# Shaping a minibinder for a Runella sensor histidine kinase

The binder covers a largely helical surface on a sensor histidine kinase from Runella sp. Leucine, isoleucine, methionine and phenylalanine make much of this surface oily, glycines leave shallow places in it, and charged side chains cluster toward one end.

The target sequence, which may be a single domain of the kinase: MSVNAMLKGQEEERNRIAKDLHDGLGGMLSGVKMSFTNMKENLIMSAENVGVFEQSISQLDSTISELRKIAHNLMPEALVKFGLNDAIKDFCTSIMSATHINIIYESMGEVRTLDNTANTYIYRIIQELINNAVKHAKPTQILVQLTTTTNKIMLTVEDNGQGLDSNKLAASKGIGITNIKHRVNYFKGNIDFDNNTPHGTVINIELNV

The starting minibinder, 74 residues with three helices: GEEEKKEQYNQMFENLLKLLEEEEGPDNPNTKFFRFIYKVIKKIHEKRVERGEKVTLTLTEEELIKAYREAKAE

Modelled complex:
């Protein structure tokens, strides 16, 4: 089995599990919480038993929240519902909401219909590049540019942080960089790292589609 | 220890499952999904005890995928 076939199979399984969890958790959360609320309101319990019951419900809520987070990470809901560009915008918005970093996403060029694997890989590449910049570069701004032509997708992610030269010694430690390279190789593409001016990192990726 | 924590969580989930079965019925899709999720979490906790790891309700993606696959195959 080739590396590309293994990665595709892995993503298909992640998508299937995430869909099952998302669909099941939605119904389960609504039904279970309603049922327990009805039981609490209709049952006479000692103060001790009410406390134990409420603690059990709280732990269930925590479990459901954890599973929902994992399901959303396994299969980005926006990619399934709205397509690649809107999924990327949604991810950028979530990062901006959680940090003080401004992220500018620009999409240019031809409209292309790609299969689900290609869209997922492009999304994962962008996700990991942004996460790396946020985690390691301390930027105030990230620019993400996606340019689509007939035969290629060109992706640029640049930040104004502390730069890859300070992190080049640690480039081999990024598990995410290895995954990025594997996904880029799926497209028989190229990845190039450079310095930004006056500071920061520019990452250029070219994908054959 | 961690075996005792595992059994405390198992008892909690079994108590909640029994209440859900009584309220919604054992064949209700929500009840079935709850039972499956309990099975998945139970597998994760069993593995953590075997490996000497802490038993908590905080889960990882890798654990969830593996336990989900095993539970689905049964």
């Amino acid at each position: 089995m080739s590396v590309n076939a293994m990665l595709k199979g892995q993503e298909e399984e992640r998508n299937r599990i995430a869909k099952d969890l998302h669909d099941g958790l939605g119904g389960m959360l609504s039904g279970v919480k309603m049922s327990f609320t009805n039981m609490k309101e209709n049952l006479i319990m000692s103060a001790e038993n009410v406390g134990v019951f409420e603690q059990s419900i709280s732990q269930l809520d925590s479990t459901i929240s954890e599973l929902r987070k994992i399901a959303h990470n396994l299969m980005p809901e926006a990619l399934v519902k709205f397509g690649l560009n809107d999924a990327i915008k949604d991810f950028c918005t979530s990062i901006m909401s959680a940090t003080h970093i401004n992220i500018i996403y620009e999409s240019m060029g031809e409209v292309r219909t790609l299969d689900n694997t290609a869209n997922t890989y492009i999304y994962r590449i962008i996700q990991e590049l942004i996460n790396n910049a946020v985690k390691h570069a301390k930027p105030t701004q990230i620019l993400v540019q996606l340019t689509t032509t007939t035969n290629k997708i060109m992706l640029t992610v640049e930040d104004n942080g502390q730069g890859l030269d300070s992190n080049k010694l640690a480039a081999s430690k990024g598990i995410g960089i290895t995954n990025i390279k594997h996904r880029v190789n799926y497209f028989k593409g190229n990845i190039d790292f450079d310095n930004n001016t006056p500071h920061g990192t520019v990452i250029n990726i070219e994908l054959n589609v | 220890g961690e075996e005792e924590k595992k059994e405390q969580y198992n008892q909690m989930f079994e108590n909640l499952l029994k209440l859900l079965e009584e309220e919604e019925g054992p064949d209700n899709p929500n009840t079935k999904f709850f039972r499956f999720i309990y099975k998945v979490i139970k597998k994760i906790h069993e593995k953590r005890v075997e490996r000497g790891e802490k038993v908590t309700l905080t889960l990882t993606e890798e654990e969830l995928i593996k336990a989900y696959r095993e539970a689905k195959a049964e």

Every structure here is predicted, and every judgment of binding is computed from those structures rather than measured. Each step makes one replacement in the best design so far and is compared with that design.

## Step 1: Arg69Glu

What happens when a positive charge in the binder's third helix turns negative?

Result: Predicted affinity is lower with Arg69Glu. The arginine forms a salt bridge with target Glu13, and the variant has no reliable placement on the target. Putting two acids together probably turns an attraction into a repulsion, and Arg69 stays.

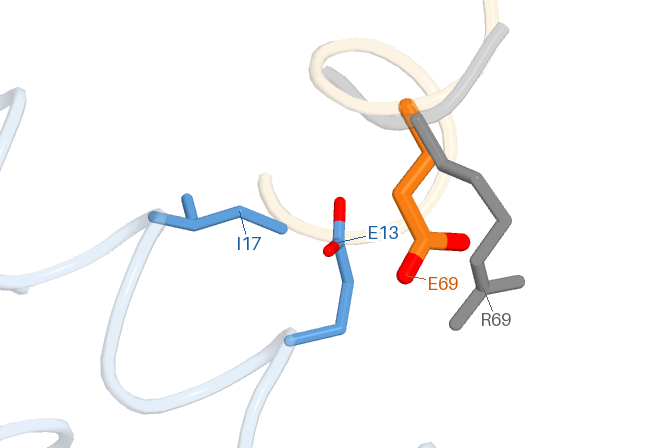
Arg69Glu near target Glu13 and Ile17, with the old side chain in gray, the new one in orange and target residues in blue. These views use one predicted model apiece and draw its polar contacts as dashes; the text goes by what most predictions agree on, which may be fewer bonds.

## Step 2: Leu57Arg

How does arginine fare in place of leucine in the loop before the binder's third helix?

Result: Leu57Arg ranks about the same and is not kept. Leucine rests against target Gln59, whereas arginine finds no lasting partner. Elsewhere, binder Tyr9 gains a hydrogen bond to target Thr63 and binder Phe13 meets target Leu60, which may offset the loss.

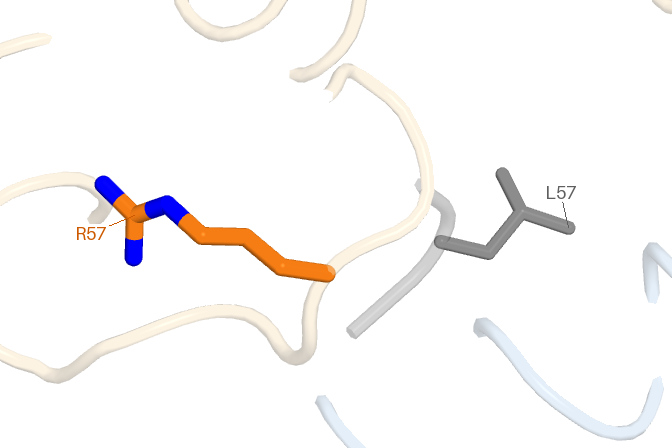
Leu57Arg, with the old binder laid onto the new pose and no target residue near enough to draw.

## Step 3: Phe33Pro

What does proline do in place of an aromatic residue in the binder's second helix?

Result: Computed binding goes down, so Phe33Pro is dropped. The phenylalanine lies over target Gly24 and Met28, where glycine's lack of a side chain leaves room for a ring. The variant's position is uncertain, but proline likely covers less of this patch and may also distort the helix.

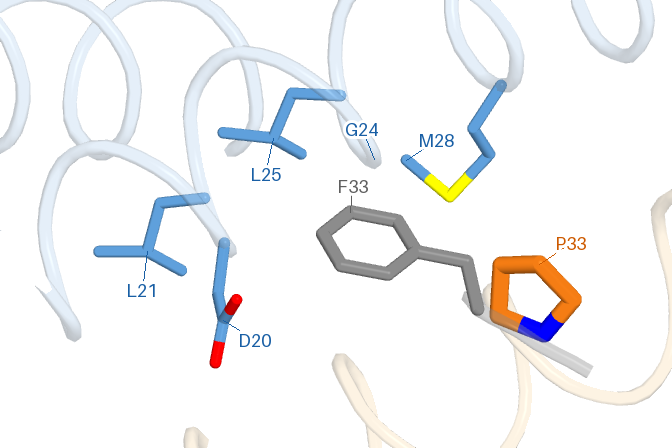
Phe33Pro beside target Asp20, Leu21, Gly24, Leu25 and Met28.

## Step 4: Ile37His

One turn further along the second helix, how does histidine compare with isoleucine?

Result: Ile37His is expected to be a far weaker binder and is set aside. Isoleucine makes a nonpolar contact with target Leu67, and no dependable complex emerges with histidine. A plausible cause is that the ring's nitrogens need hydrogen-bond partners, which a leucine side chain cannot supply.

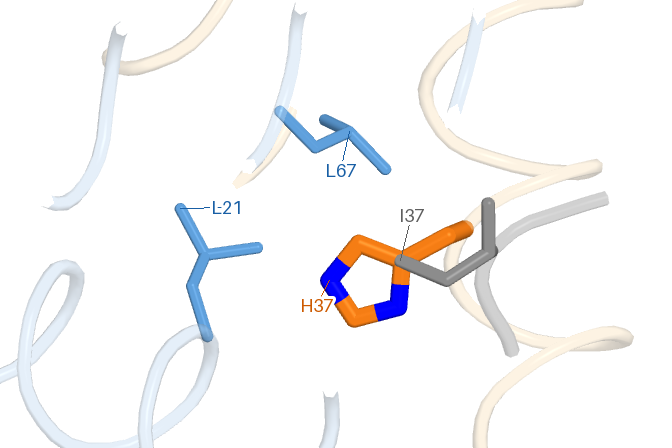
Ile37His with target Leu21 and Leu67.

## Step 5: Phe34Lys

What follows when lysine replaces another phenylalanine in the second helix?

Result: Phe34Lys ranks far lower, and the phenylalanine stays. Its ring sits against target Leu60, while the lysine variant cannot be placed with confidence. The replacement probably removes a broad hydrophobic contact and brings a charge to a spot where shedding water is costly.

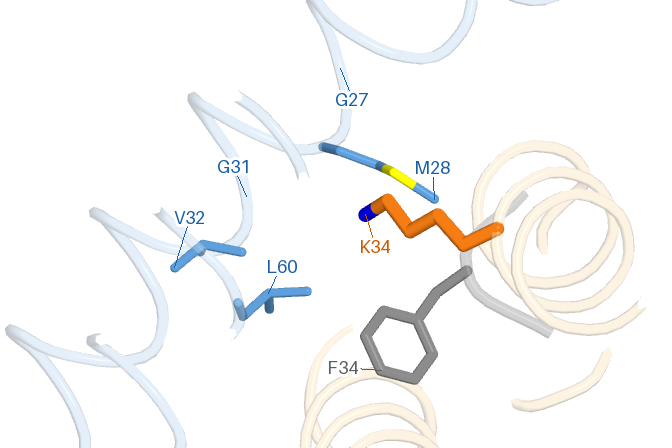
Phe34Lys facing target Gly27, Met28, Gly31, Val32 and Leu60.

## Step 6: Phe13Val

Does a smaller hydrophobic side chain in the binder's first helix make a difference?

Result: Phe13Val is predicted to bind more weakly and is not adopted. Phe13 only grazes target Thr63, and the variant's pose is unresolved, so the contacts do not explain the loss. The ring may support the binder's own fold, and valine is also less suited to helices.

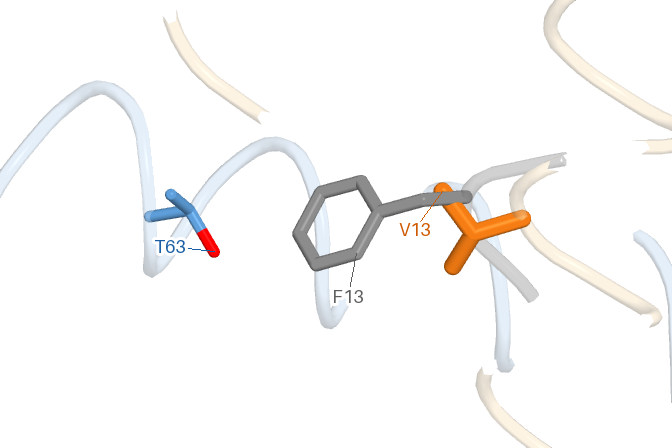
Phe13Val near target Thr63, with the variant laid onto the earlier design's pose.

## Step 7: Leu59Lys

What is the effect of a positive charge late in the binder's loop?

Result: Predicted affinity is far lower, and Leu59Lys is discarded. Leucine leans on target Glu66, presumably along the carbon part of that side chain. Lysine could in principle pair with the acid, yet the prediction settles on no clear arrangement. Nonpolar packing may matter more here than an opposite charge.

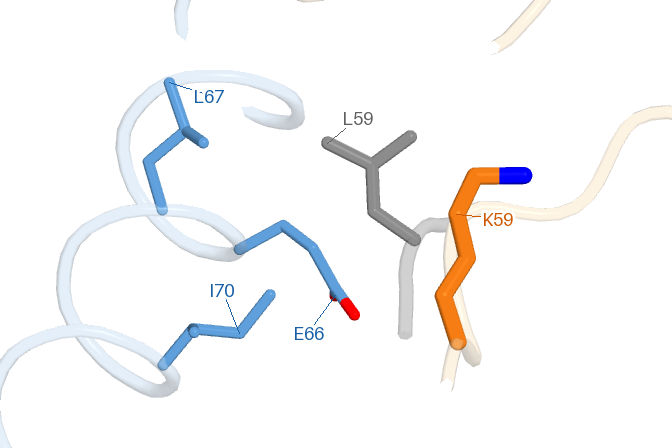
Leu59Lys overlaid on the earlier pose, with target Glu66, Leu67 and Ile70.

## Step 8: Ile65Glu

How does the design respond to glutamate in place of a third-helix isoleucine?

Result: With Ile65Glu, computed binding goes down, so isoleucine remains. It spans target Ile17 and Leu74, two hydrophobic side chains that suit its own. Glutamate's contacts are uncertain, but its charged end is likely a poor match for that pair.

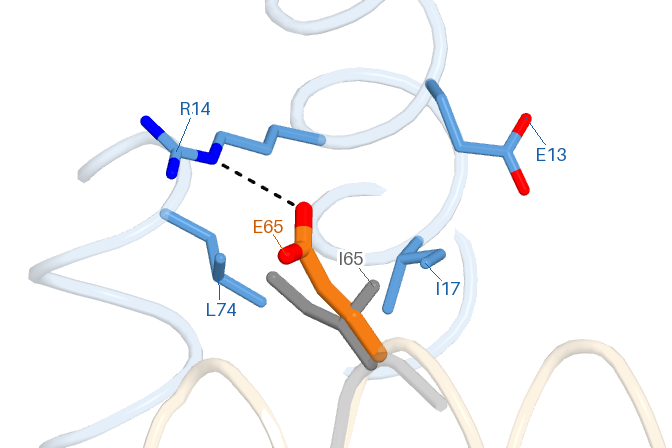
Ile65Glu among target Glu13, Arg14, Ile17 and Leu74.

## Step 9: Ile37Gln

Back in the second helix, what does a flexible, neutral amide do at position 37?

Result: Ile37Gln ranks far lower and is dropped. Isoleucine's contact with target Leu67 gives way to a complex too uncertain to interpret. Glutamine and histidine differ in shape but are both polar, which suggests that this site needs a hydrophobic side chain.

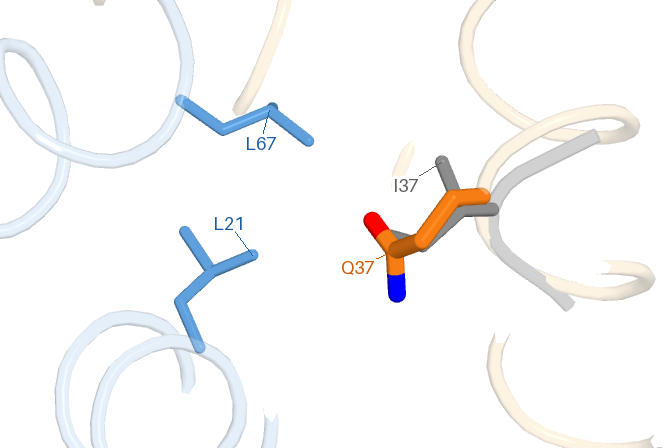
Ile37Gln next to target Leu21 and Leu67.

## Step 10: Leu16Met

What changes when a first-helix leucine becomes the longer, unbranched methionine?

Result: Predicted affinity is essentially unchanged by Leu16Met, and leucine is retained. Methionine keeps the contacts with target Phe36 and Ser56 and also reaches target Leu60. Meanwhile, binder Leu59 loses its contact with target Glu66. The gain and loss may cancel, and either hydrophobic residue seems acceptable.

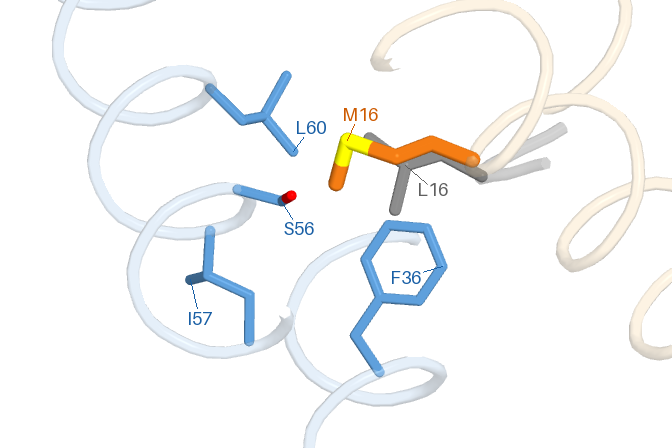
Leu16Met with target Phe36, Ser56, Ile57 and Leu60.

## Step 11: Glu61Phe

How does an aromatic ring fare in place of an acid early in the third helix?

Result: Glu61Phe is predicted to bind far more weakly and is rejected. Glutamate lies against target Ile70 and Leu74. Those oily neighbors might seem to suit phenylalanine, but the variant has no trustworthy pose. The ring may fit poorly, or the acid may have a role beyond these contacts.

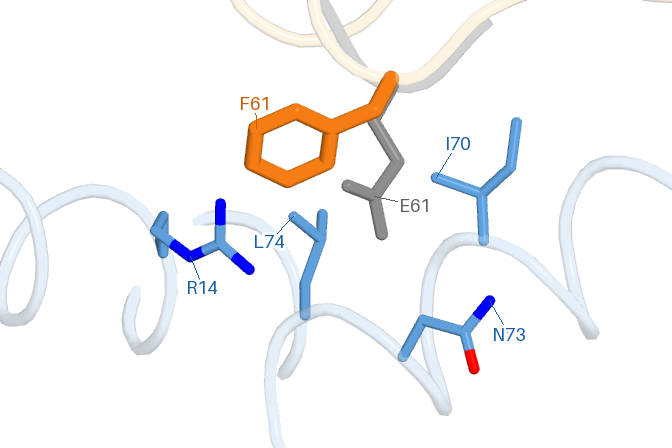
Glu61Phe superimposed on the earlier pose, near target Arg14, Ile70, Asn73 and Leu74.

## Step 12: Glu61Arg

What if the same binder position takes a positive charge?

Result: Glu61Arg ranks lower, leaving glutamate in place. Whether arginine preserves the contacts with target Ile70 and Leu74 is unclear, because its placement is unreliable. Target Arg14 is nearby, so repulsion between like charges is one possible reason.

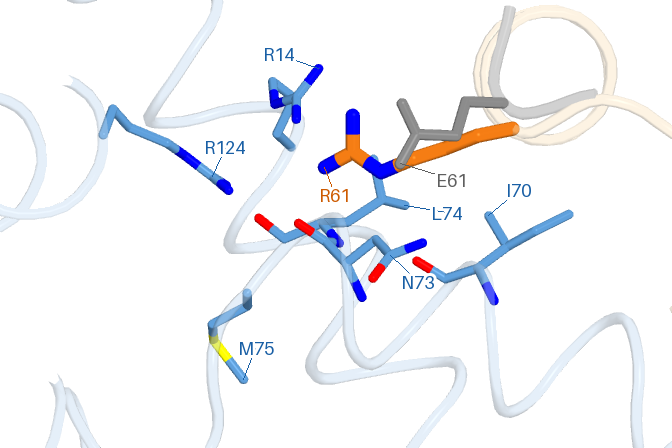
Glu61Arg laid onto the earlier pose, with target Arg14, Ile70, Asn73, Leu74, Met75 and Arg124.

## Step 13: Leu59Glu

Returning to the binder's loop, what does a negative charge do at position 59?

Result: Leu59Glu is expected to be a weaker binder and is not carried forward. It replaces the leucine beside target Glu66 with a second acid, and no firm pose results. Repulsion alone cannot account for this position, since lysine loses even more. The likelier shared cause is the loss of leucine's nonpolar bulk.

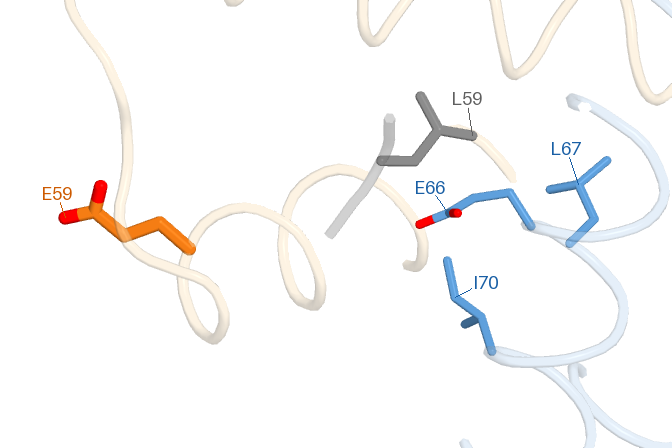
Leu59Glu overlaid on the earlier pose, beside target Glu66, Leu67 and Ile70.

## Step 14: Leu64Glu

What comes of exchanging a third-helix leucine for glutamate?

Result: Computed binding goes down sharply with Leu64Glu, and the starting design remains the best so far. Leucine nestles against target Leu67 and Ile70, whereas the variant's contacts cannot be established. Burying a carboxylate against these side chains would probably cost its hydration and offer little in return.

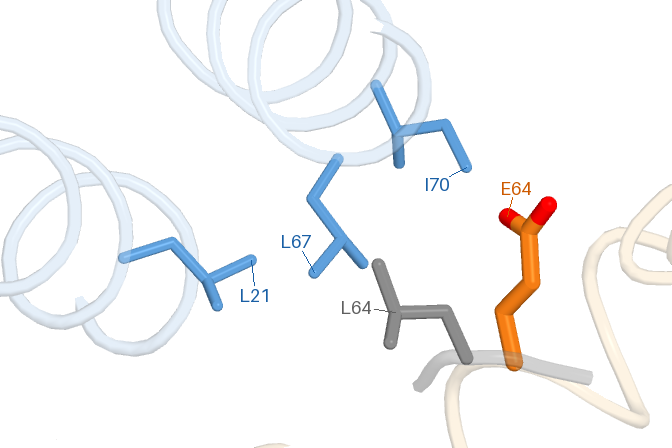
Leu64Glu superimposed on the earlier pose, with target Leu21, Leu67 and Ile70.

## Step 15: Thr58Ser

Does removing a methyl group from a threonine in the binder's loop matter?

Result: Predicted affinity is far higher, and the Thr58Ser variant becomes the best design so far. Both threonine and serine only brush target Glu66, so the local contact does not explain the gain. Elsewhere, binder Phe34 now meets target Val32. The unbranched serine may let the loop adjust and the helices seat differently.

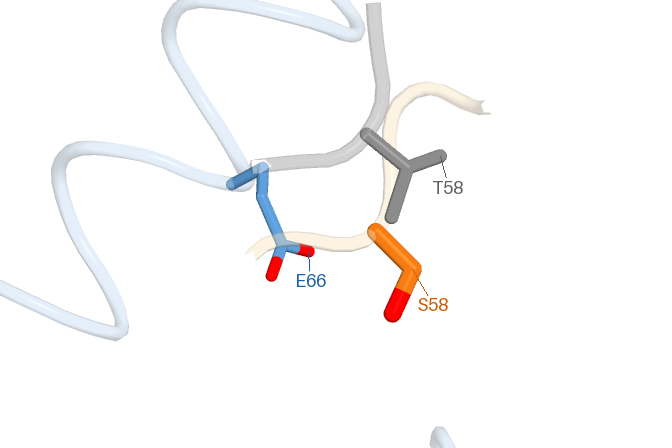
Thr58Ser beside target Glu66.

## Step 16: Glu61Ala

With binder Ser58 in place, what happens when position 61 is trimmed to alanine?

Result: Glu61Ala ranks far lower and is discarded. In the Ser58 design, glutamate forms a salt bridge with target Arg14 as well as touching target Ile70 and Leu74. Alanine has no charge and little reach, and its complex is poorly defined. Together with the phenylalanine and arginine results, this suggests that the acid matters.

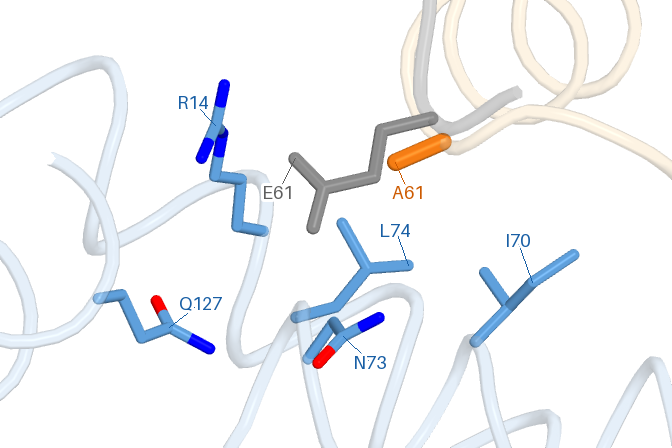
Glu61Ala with target Arg14, Ile70, Asn73, Leu74 and Gln127.

## Step 17: Glu61Asp

How does a shorter acid fare at the same third-helix position?

Result: Glu61Asp is predicted to bind far more tightly and is kept alongside Ser58. Aspartate still touches target Leu74 but gives up the Ile70 contact and the Arg14 salt bridge, so that bridge appears dispensable. In the first helix, binder Asn15 gains contact with target Phe53, and binder Leu16 with target Val32 and Ile57. A short acid may let the whole binder settle closer while keeping a negative charge, which generally stabilizes the start of a helix.

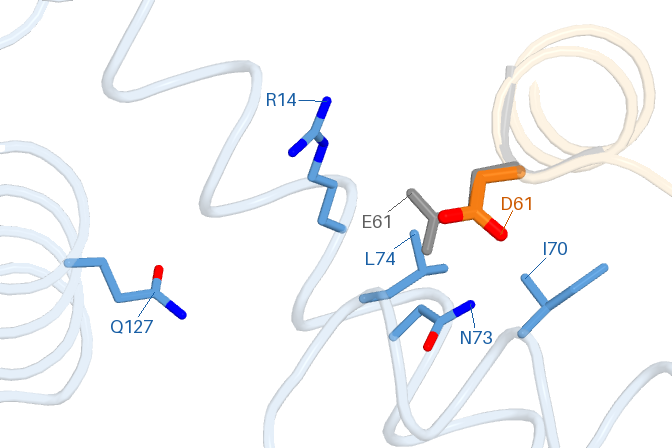
Glu61Asp with target Arg14, Ile70, Asn73, Leu74 and Gln127.

## The final design

The best design overall carries Thr58Ser and Glu61Asp. It ranks far higher than the start, and its interface is predicted with confidence.

Its sequence: GEEEKKEQYNQMFENLLKLLEEEEGPDNPNTKFFRFIYKVIKKIHEKRVERGEKVTLSLTDEELIKAYREAKAE

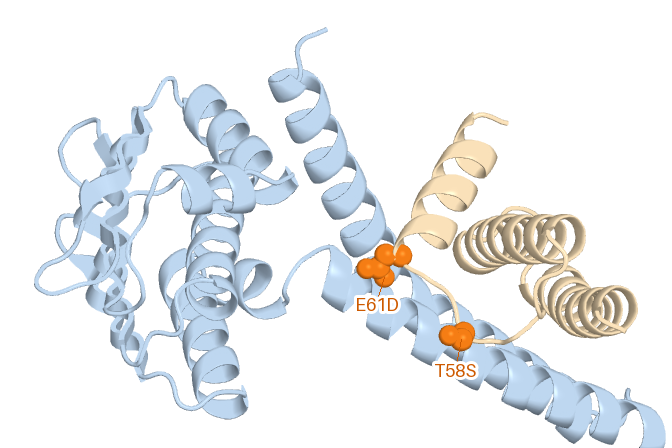
The whole final complex, with the target in pale blue, the binder in pale orange and the side chains changed by Thr58Ser and Glu61Asp as orange spheres.

## What this target wants from a binder

The predictions favor a broad hydrophobic face. In the binder's second helix, that means aromatic Phe33 over target Gly24 and Met28, Phe34 against target Met28, Val32 and Leu60, and aliphatic Ile37 against target Leu67. Binder Leu59, Leu64 and Ile65 extend this face across target Leu67, Ile70, Leu74 and Ile17. In the first helix, position 16 accepts leucine or methionine, and position 13 does better with phenylalanine than valine.

Among the binder's polar residues, the predictions favor Arg69 opposite target Glu13, serine at loop position 58, and an acid at position 61, preferably aspartate. Binder Tyr68 hydrogen-bonds to target Asp20 in both the starting and final models, though no step tests it.

The changes to avoid, by these predictions, are polar or charged side chains on the hydrophobic face, proline at position 33, an acid at position 69, and loss of the acid at position 61.